Nanobody substitutions against an HPt domain-containing protein from Aquificaceae

The surface our nanobody covers is mostly helical, a patch where glutamates and polar amides lie among leucine, valine and alanine side chains. It belongs to our target, an HPt domain-containing protein from Aquificaceae.

Here is the target: MFSKEFEMGVGLIKRFRDTLEEIARAGSPEEAKPLIEQIKHPVFGAMAQIKVGQGPLKEEILEALAVVVSQFRELTDFAALKEAIPQVINLVEQSEKLAKEGAEQKG

And here is the starting binder: DVQLQASGGGSVQAGGSLRLSCVASQNPSTFQAIGWYRQVPGSQRERVALIIGSLLFYAGSVEGRFTISRDNAKNSIYLQMNNLKPEDSAVYYCRALKGDIYWGQGTQVTVSS

The predicted pose of the binder on its target:
């Protein structure tokens, strides 16, 4: 089950999924940087909302997302950023799946 | 389903080392996440270390002293614990994420002064 804050944060990650994936596919930091600038503030907000919220896989999501946020603030390890993005997306999807399974069983 | 069996706990003096092992019923390369958690009676389980893809994460209190690793060929996940302190005493659990969350049984670590 998602708290409202967790739902909002997960929703922001999903809303910007395509741009996140484009950053992960970028051939260089220079290609990625304009895309990072487009979405960094909503992604920072997503982490803040997930941190105060409650939902499945919160710890895993926050650890992977902290790598993304760190590299969005100062891009020093592009390989780590490229690895972390698909992990965040996958974990968010799995978190939703777990939350739906709980709701349907109870419901 | 994934079964996990943790072992390697024991008693050691402060400054000593232990290596925890967790044998999985499936190849750990198929897991979305793998971790070690620990629990002191009366407290919540706390994360000690995680593997997510190729990324490694550690609790601040163990960073530089503990190393998580895996050997996919042996279906095993390890936690090498060096320079142990009394505050590391806890029941340690391995956990896997593969579509669902699976926990191993705990293994007790006791560090004496």
């Amino acid at each position: 089950m998602f708290s409202k804050e967790f739902e909002m944060g997960v929703g922001l990650i999903k809303r910007f999924r395509d741009t996140l994936e484009e950053i992960a596919r970028a051939g260089s930091p220079e290609e990625a940087k304009p895309l990072i600038e487009q979405i960094k503030h909503p992604v920072f907000g997503a982490m803040a909302q997930i941190k105060v919220g409650q939902g499945p896989l919160k710890e895993e999501i926050l650890e992977a997302l902290a790598v993304v946020v760190s590299q969005f603030r100062e891009l020093t390890d592009f390989a780590a950023l490229k690895e972390a993005i698909p992990q965040v997306i996958n974990l968010v999807e799995q978190s939703e799946k777990l939350a739906k399974e709980g709701a349907e069983q109870k419901g | 389903d994934v079964q996990l069996q943790a072992s390697g706990g024991g008693s050691v003096q402060a400054g000593g080392s232990l290596r925890l092992s967790c044998v999985a019923s499936q190849n750990p390369s198929t897991f979305q996440a793998i971790g070690w958690y620990r629990q002191v009676p009366g407290s919540q389980r706390e994360r000690v270390a995680l593997i997510i893809g190729s990324l490694l994460f550690y609790a601040g209190s163990v960073e530089g002293r503990f190393t998580i690793s895996r050997d996919n060929a042996k279906n095993s996940i390890y936690l090498q614990m060096n320079n142990l302190k009394p505050e590391d005493s806890a029941v340690y659990y391995c956990r896997a994420l593969k579509g669902d969350i699976y926990w191993g049984q705990g293994t007790q670590v006791t560090v004496s002064s």

Whatever we say about binding comes from computed structures, not from experiments. Residues are numbered sequentially along each chain, with no antibody numbering scheme. Each round modifies the best design so far and is compared with it.

1. We begin in CDR2 with I52N. The binder's Ile52 rests against the target's Glu60, Gln87 and Leu91. The variant ranks far worse, and we keep isoleucine. The prediction cannot place the new binder reliably. A polar amide is probably a poor partner for Leu91 and the carbon stems of its neighbors.

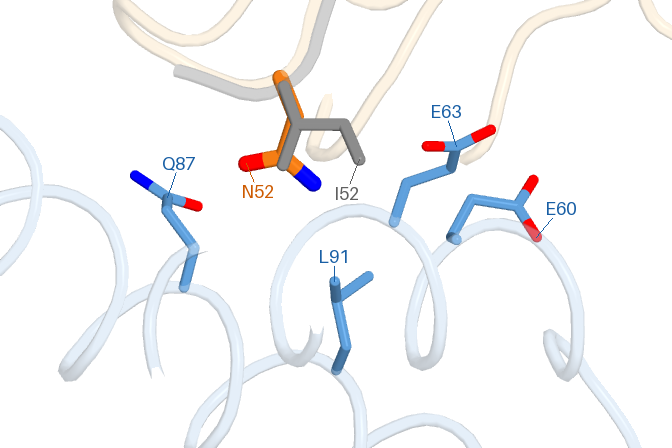
I52N laid onto the earlier pose, with the old side chain gray, the new one orange, and target Glu60, Glu63, Gln87 and Leu91 blue. Each close-up shows one of several predicted models, with close polar atoms joined by dashes; the description keeps to bonds found in a majority of the models.

2. Next is L55G, at a CDR2 leucine that lies on the target's Glu83 and Ala84. This is computed to be strongly unfavorable, so leucine stays. Glycine only grazes Glu83, and the binder's Gln32 loses its hydrogen bond to target Asn90. Removing the side chain likely uncovers the patch and loosens the loop.

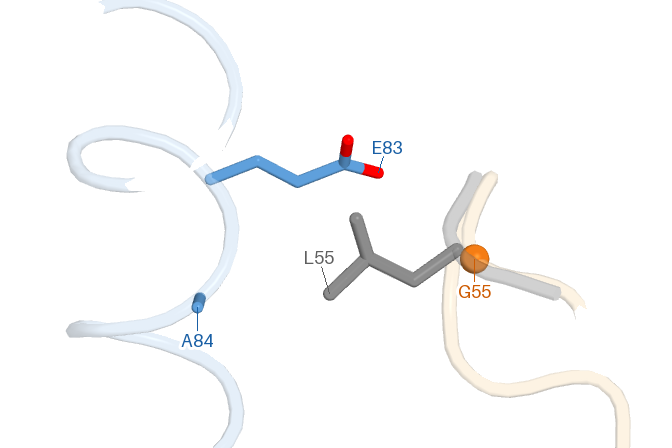
L55G beside target Glu83 and Ala84.

3. Now take Q32L+L97I. The binder's Gln32, in CDR1, hydrogen-bonds to target Asn90, and its Leu97, in CDR3, touches target Leu57. The pair ranks better and gives us a new best design so far. Leu32 lies against the target's Asn90, Leu91 and Gln94, while Ile97 keeps the Leu57 contact. Broader nonpolar contact may outweigh the lost hydrogen bond, but we cannot credit either substitution alone.

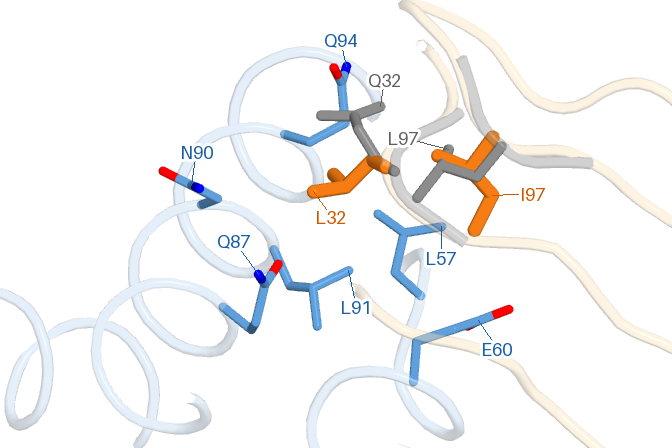
Q32L+L97I with target Leu57, Asn90, Leu91 and Gln94.

4. I97N replaces the isoleucine that meets Leu57, in a loop of the target. It comes out far behind in the prediction and is dropped. No dependable binding arrangement emerges. Since both leucine and isoleucine make this contact, the position appears to need a hydrophobic side chain.

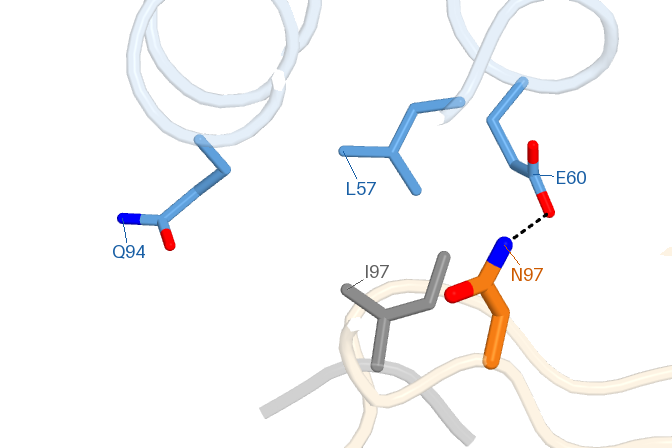
I97N near target Leu57, Glu60 and Gln94.

5. G99R+D100R puts two arginines into CDR3. The binder's Gly99 makes a backbone hydrogen bond to target Gln94, and its Asp100 brushes target Leu98. The design ranks about the same, and neither substitution is kept. Arg99 preserves the backbone bond, and the binder's Lys98 adds its own to Gln94, but Arg100 only skims the target's Gln94, Leu98, Glu101 and Gln105. These side chains may be too exposed for their charge to matter much.

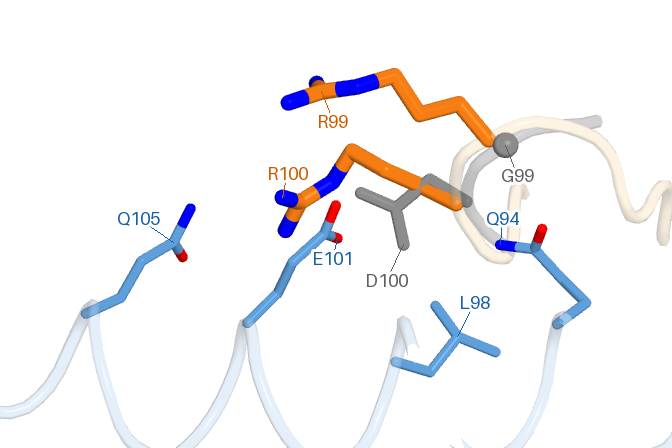
G99R+D100R with target Gln94, Leu98, Glu101 and Gln105.

6. Back in CDR2, we have L50G+F57Y. The binder's Leu50 covers target Glu60 and Glu63, and its Phe57 covers target Glu63 and Val67. The combination is computed to be very unfavorable and is set aside. Gly50 has no lasting contact, Tyr57 loses Val67, and the binder's Leu55 slips off target Glu83. The framework's Arg47 gains contact with target Glu59 and a salt bridge to Glu60, evidently too little compensation. Lost nonpolar packing is the likely cost, though either substitution could be responsible.

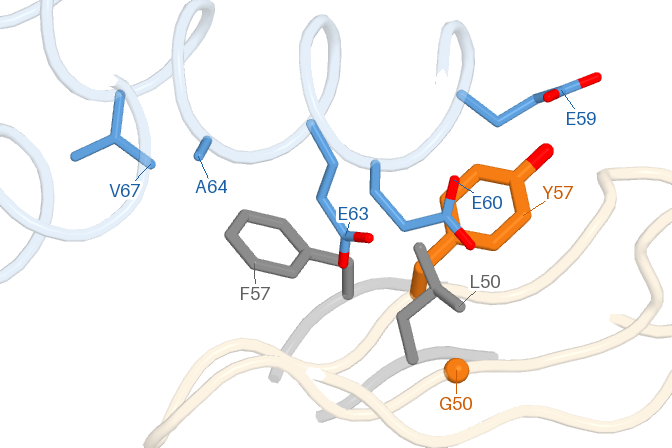
L50G+F57Y among target Glu59, Glu60, Glu63, Ala64 and Val67.

7. S54H changes a CDR2 serine that hydrogen-bonds to target Glu83 through both backbone and side chain. The prediction comes out about level, so serine remains. Histidine keeps that bonding and also leans on Glu83. The polar interaction seems to be served equally by either residue, with little to gain from the ring.

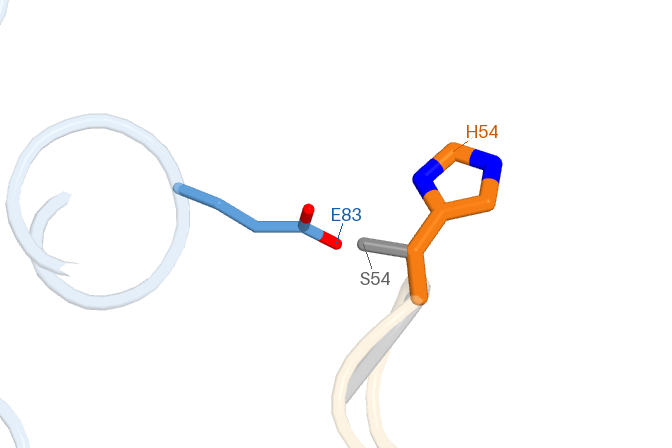
S54H next to target Glu83.

8. With L55F we return to the leucine over the target's Glu83 and Ala84. This one comes out ahead in the prediction, and we carry it forward. Phe55 retains those partners and reaches target Val67 and Ala80 as well. Small alanines plausibly leave room for a flat ring, which covers more hydrophobic surface than leucine can.

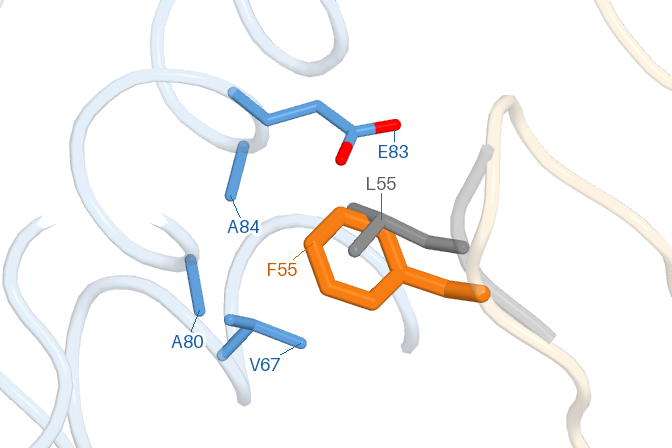
L55F with target Val67, Ala80, Glu83 and Ala84.

9. L32Y replaces the CDR1 leucine lying against the target's Asn90, Leu91 and Gln94. It ranks worse, and Leu32 stays. Tyrosine still meets Asn90 and Gln94 but loses Leu91, the hydrophobic member of that group. Its rigid ring may be unable to settle where leucine does.

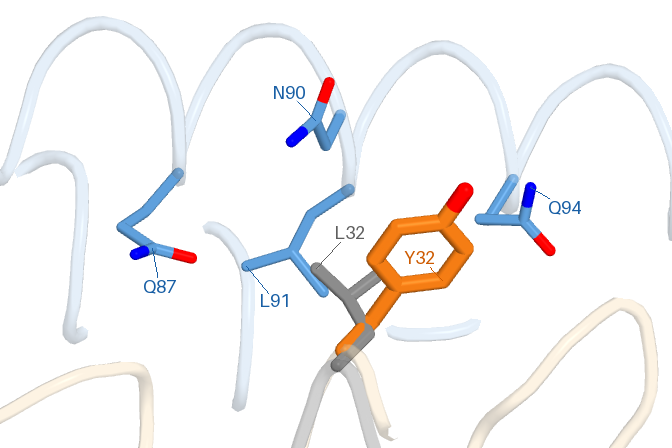
L32Y beside target Gln87, Asn90, Leu91 and Gln94.

10. G53S adds a side chain where CDR2 makes only glancing contact with target Glu83 and Gln87. The substitution is computed to be favorable and joins the best design so far. Ser53 nestles against both residues and hydrogen-bonds to Glu83. It probably fills a small gap while offering the carboxylate a hydroxyl partner.

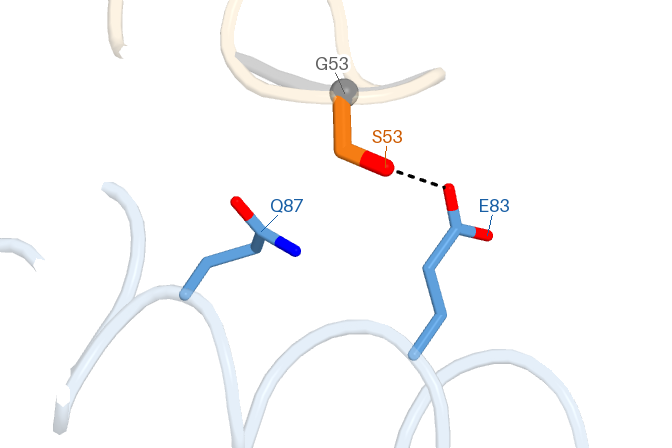
G53S with target Glu83 and Gln87.

11. F55W enlarges the ring that covers the target's Val67, Ala80, Glu83 and Ala84. Tryptophan ranks much worse and is discarded. It touches the same residues, and the binder's Ile97 gains target Glu60. However, binder Phe57 loses Val67, and binder Arg47 no longer lies snugly against target Glu63. The extra bulk may disturb the neighboring contacts.

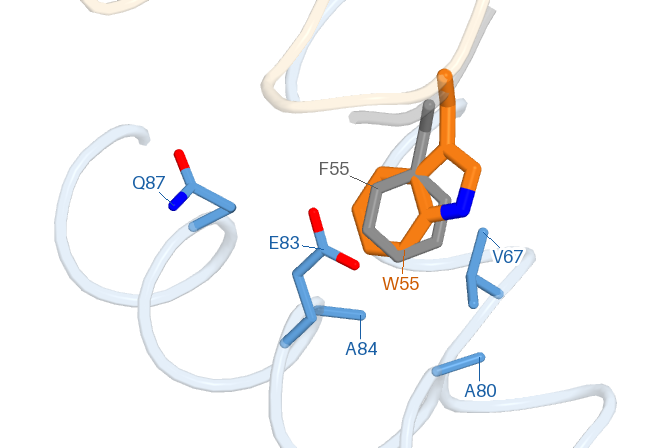
F55W among target Val67, Ala80, Glu83, Ala84 and Gln87.

12. Consider L32F+F57I. The binder's Leu32 meets target Asn90, Leu91 and Gln94, while its Phe57 meets target Glu63 and Val67. Together they come out far behind in the prediction, and we keep neither. The binder sits differently, with Phe32 on the target's Ala64, Glu83, Ala84 and Gln87, and Ile57 without a consistent partner. The original fit seems disrupted, but this round alone cannot tell us by which substitution.

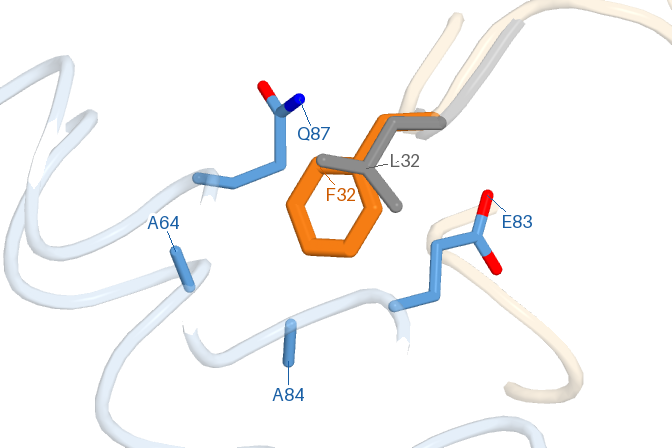
L32F with target Ala64, Glu83, Ala84 and Gln87, the old binder laid onto the new pose.

13. I101F changes a CDR3 isoleucine in contact with the target's Leu57 and Leu98. It is computed to be unfavorable, leaving Ile101 in place. Phenylalanine touches both leucines too, and the binder's Ile97 gains target Glu60, so the contacts do not explain the result.

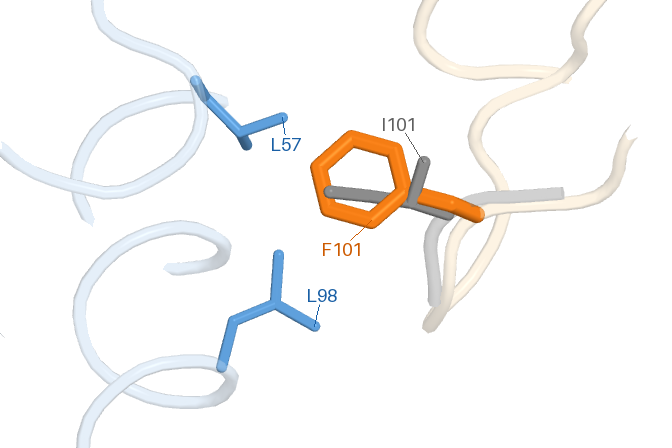
I101F beside target Leu57 and Leu98.

14. Here is L32F by itself, again replacing the leucine on target Asn90, Leu91 and Gln94. It ranks far worse and is not retained. The binder again shifts, bringing Phe32 onto the target's Ala64, Glu83, Ala84 and Gln87, so this substitution suffices for the kind of rearrangement seen in round 12. Together with tyrosine, it suggests that aromatic rings fit the original site poorly.

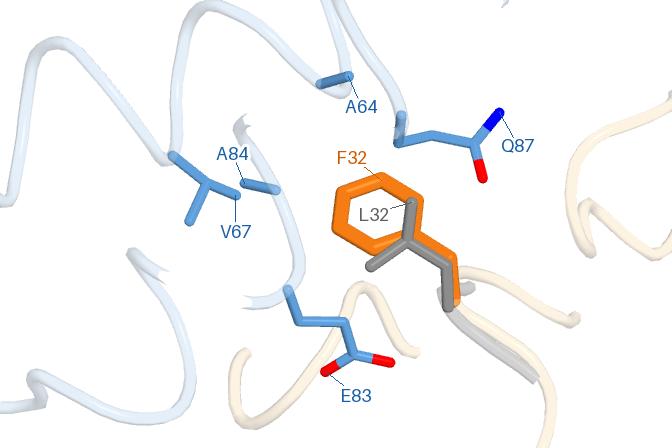
L32F with target Ala64, Val67, Glu83, Ala84 and Gln87, the old binder laid onto the new pose.

15. F55L puts the starting residue back where phenylalanine spans target Val67, Ala80, Glu83 and Ala84. In the prediction it comes out far behind, so Phe55 stays. Leucine holds only Glu83 and Ala84. This supports our inference that the ring's value lies in reaching Val67 and Ala80.

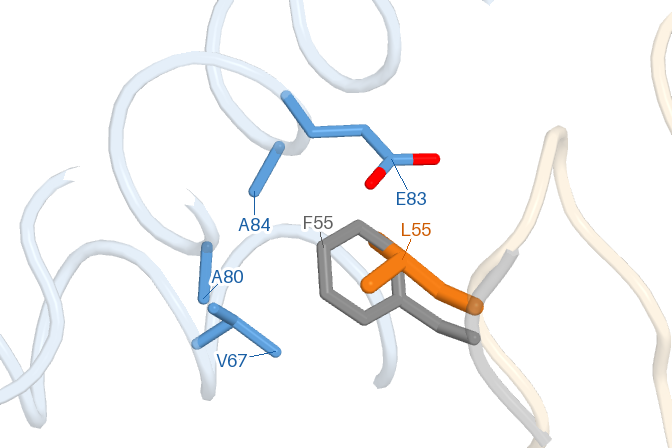
F55L with target Val67, Ala80, Glu83 and Ala84.

16. F57L exchanges the binder's ring on target Glu63 and Val67 for a branched side chain. The change is computed to be highly unfavorable, and we keep Phe57. The binder's placement becomes uncertain, leaving no new contacts to trust. Hydrophobicity alone seems insufficient here, and the ring's reach or flat face may be needed.

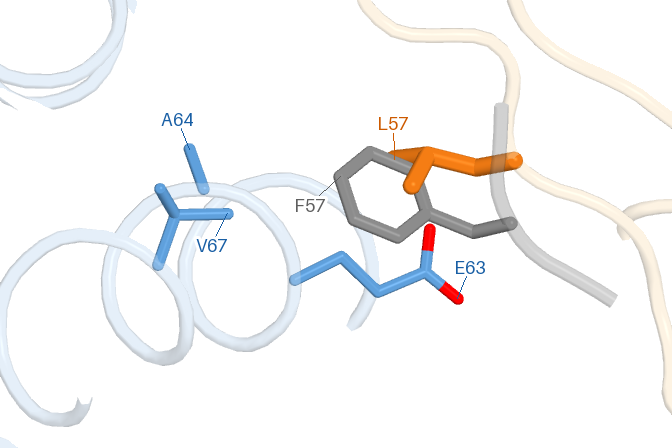
F57L near target Glu63, Ala64 and Val67.

17. F55Y adds a hydroxyl to the ring over the target's Val67, Ala80, Glu83 and Ala84. Tyrosine ranks far worse, and phenylalanine remains. The prediction settles on no reliable complex. Perhaps the hydroxyl crowds a close-fitting, largely nonpolar site, which would agree with the tryptophan result.

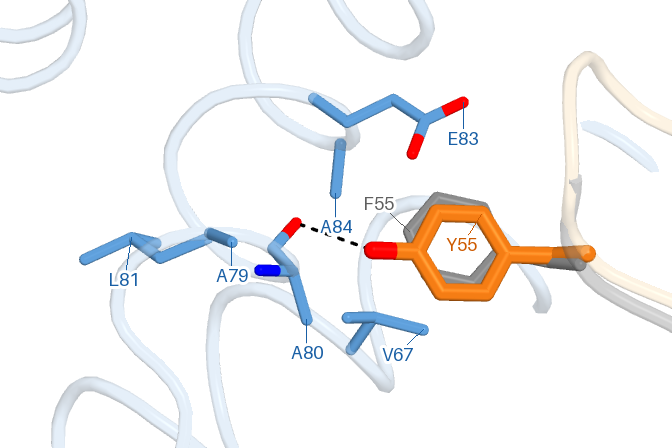
F55Y among target Val67, Ala79, Ala80, Leu81, Glu83 and Ala84.

The best design overall is the one from round 10, carrying Q32L+G53S+L55F+L97I. It ranks far better than the start, and its interface is predicted with confidence.

Its sequence is: DVQLQASGGGSVQAGGSLRLSCVASQNPSTFLAIGWYRQVPGSQRERVALIISSFLFYAGSVEGRFTISRDNAKNSIYLQMNNLKPEDSAVYYCRAIKGDIYWGQGTQVTVSS

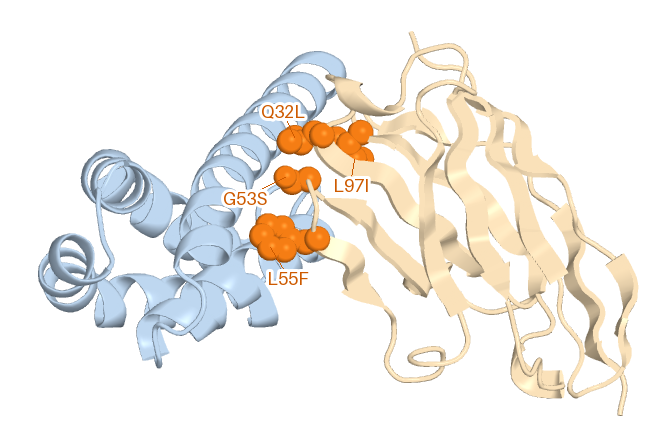
The whole final complex, with the target pale blue, the binder pale orange, and the side chains of Q32L+G53S+L55F+L97I as orange spheres.

So what does this target want? Despite its glutamates, the predictions favor closely fitted hydrophobic side chains. In CDR2, that means Ile52 against target Leu91, Phe55 over target Val67, Ala80 and Ala84, and Phe57 across target Glu63 and Val67. In the other loops they favor branched aliphatic residues: Leu32 by target Leu91, and Ile97 and Ile101 at target Leu57.

Polar contacts complete the modelled interface. Target Glu83 takes hydrogen bonds from the binder's Ser53 and from position 54, where serine and histidine do about equally well. The binder's Arg47 and Arg95 form salt bridges with target Glu63 and Glu60 respectively, and its Leu50 covers both glutamates, though none of these is tested alone.

As for what to avoid in the binder, the predictions disfavor asparagine at 52 or 97, aromatic rings at 32, phenylalanine at 101, leucine at 57, and every alternative to phenylalanine tried at 55, smaller or larger. Arginines at 99 and 100 bring no predicted gain. The favored design matches each side chain to the size and shape of its patch.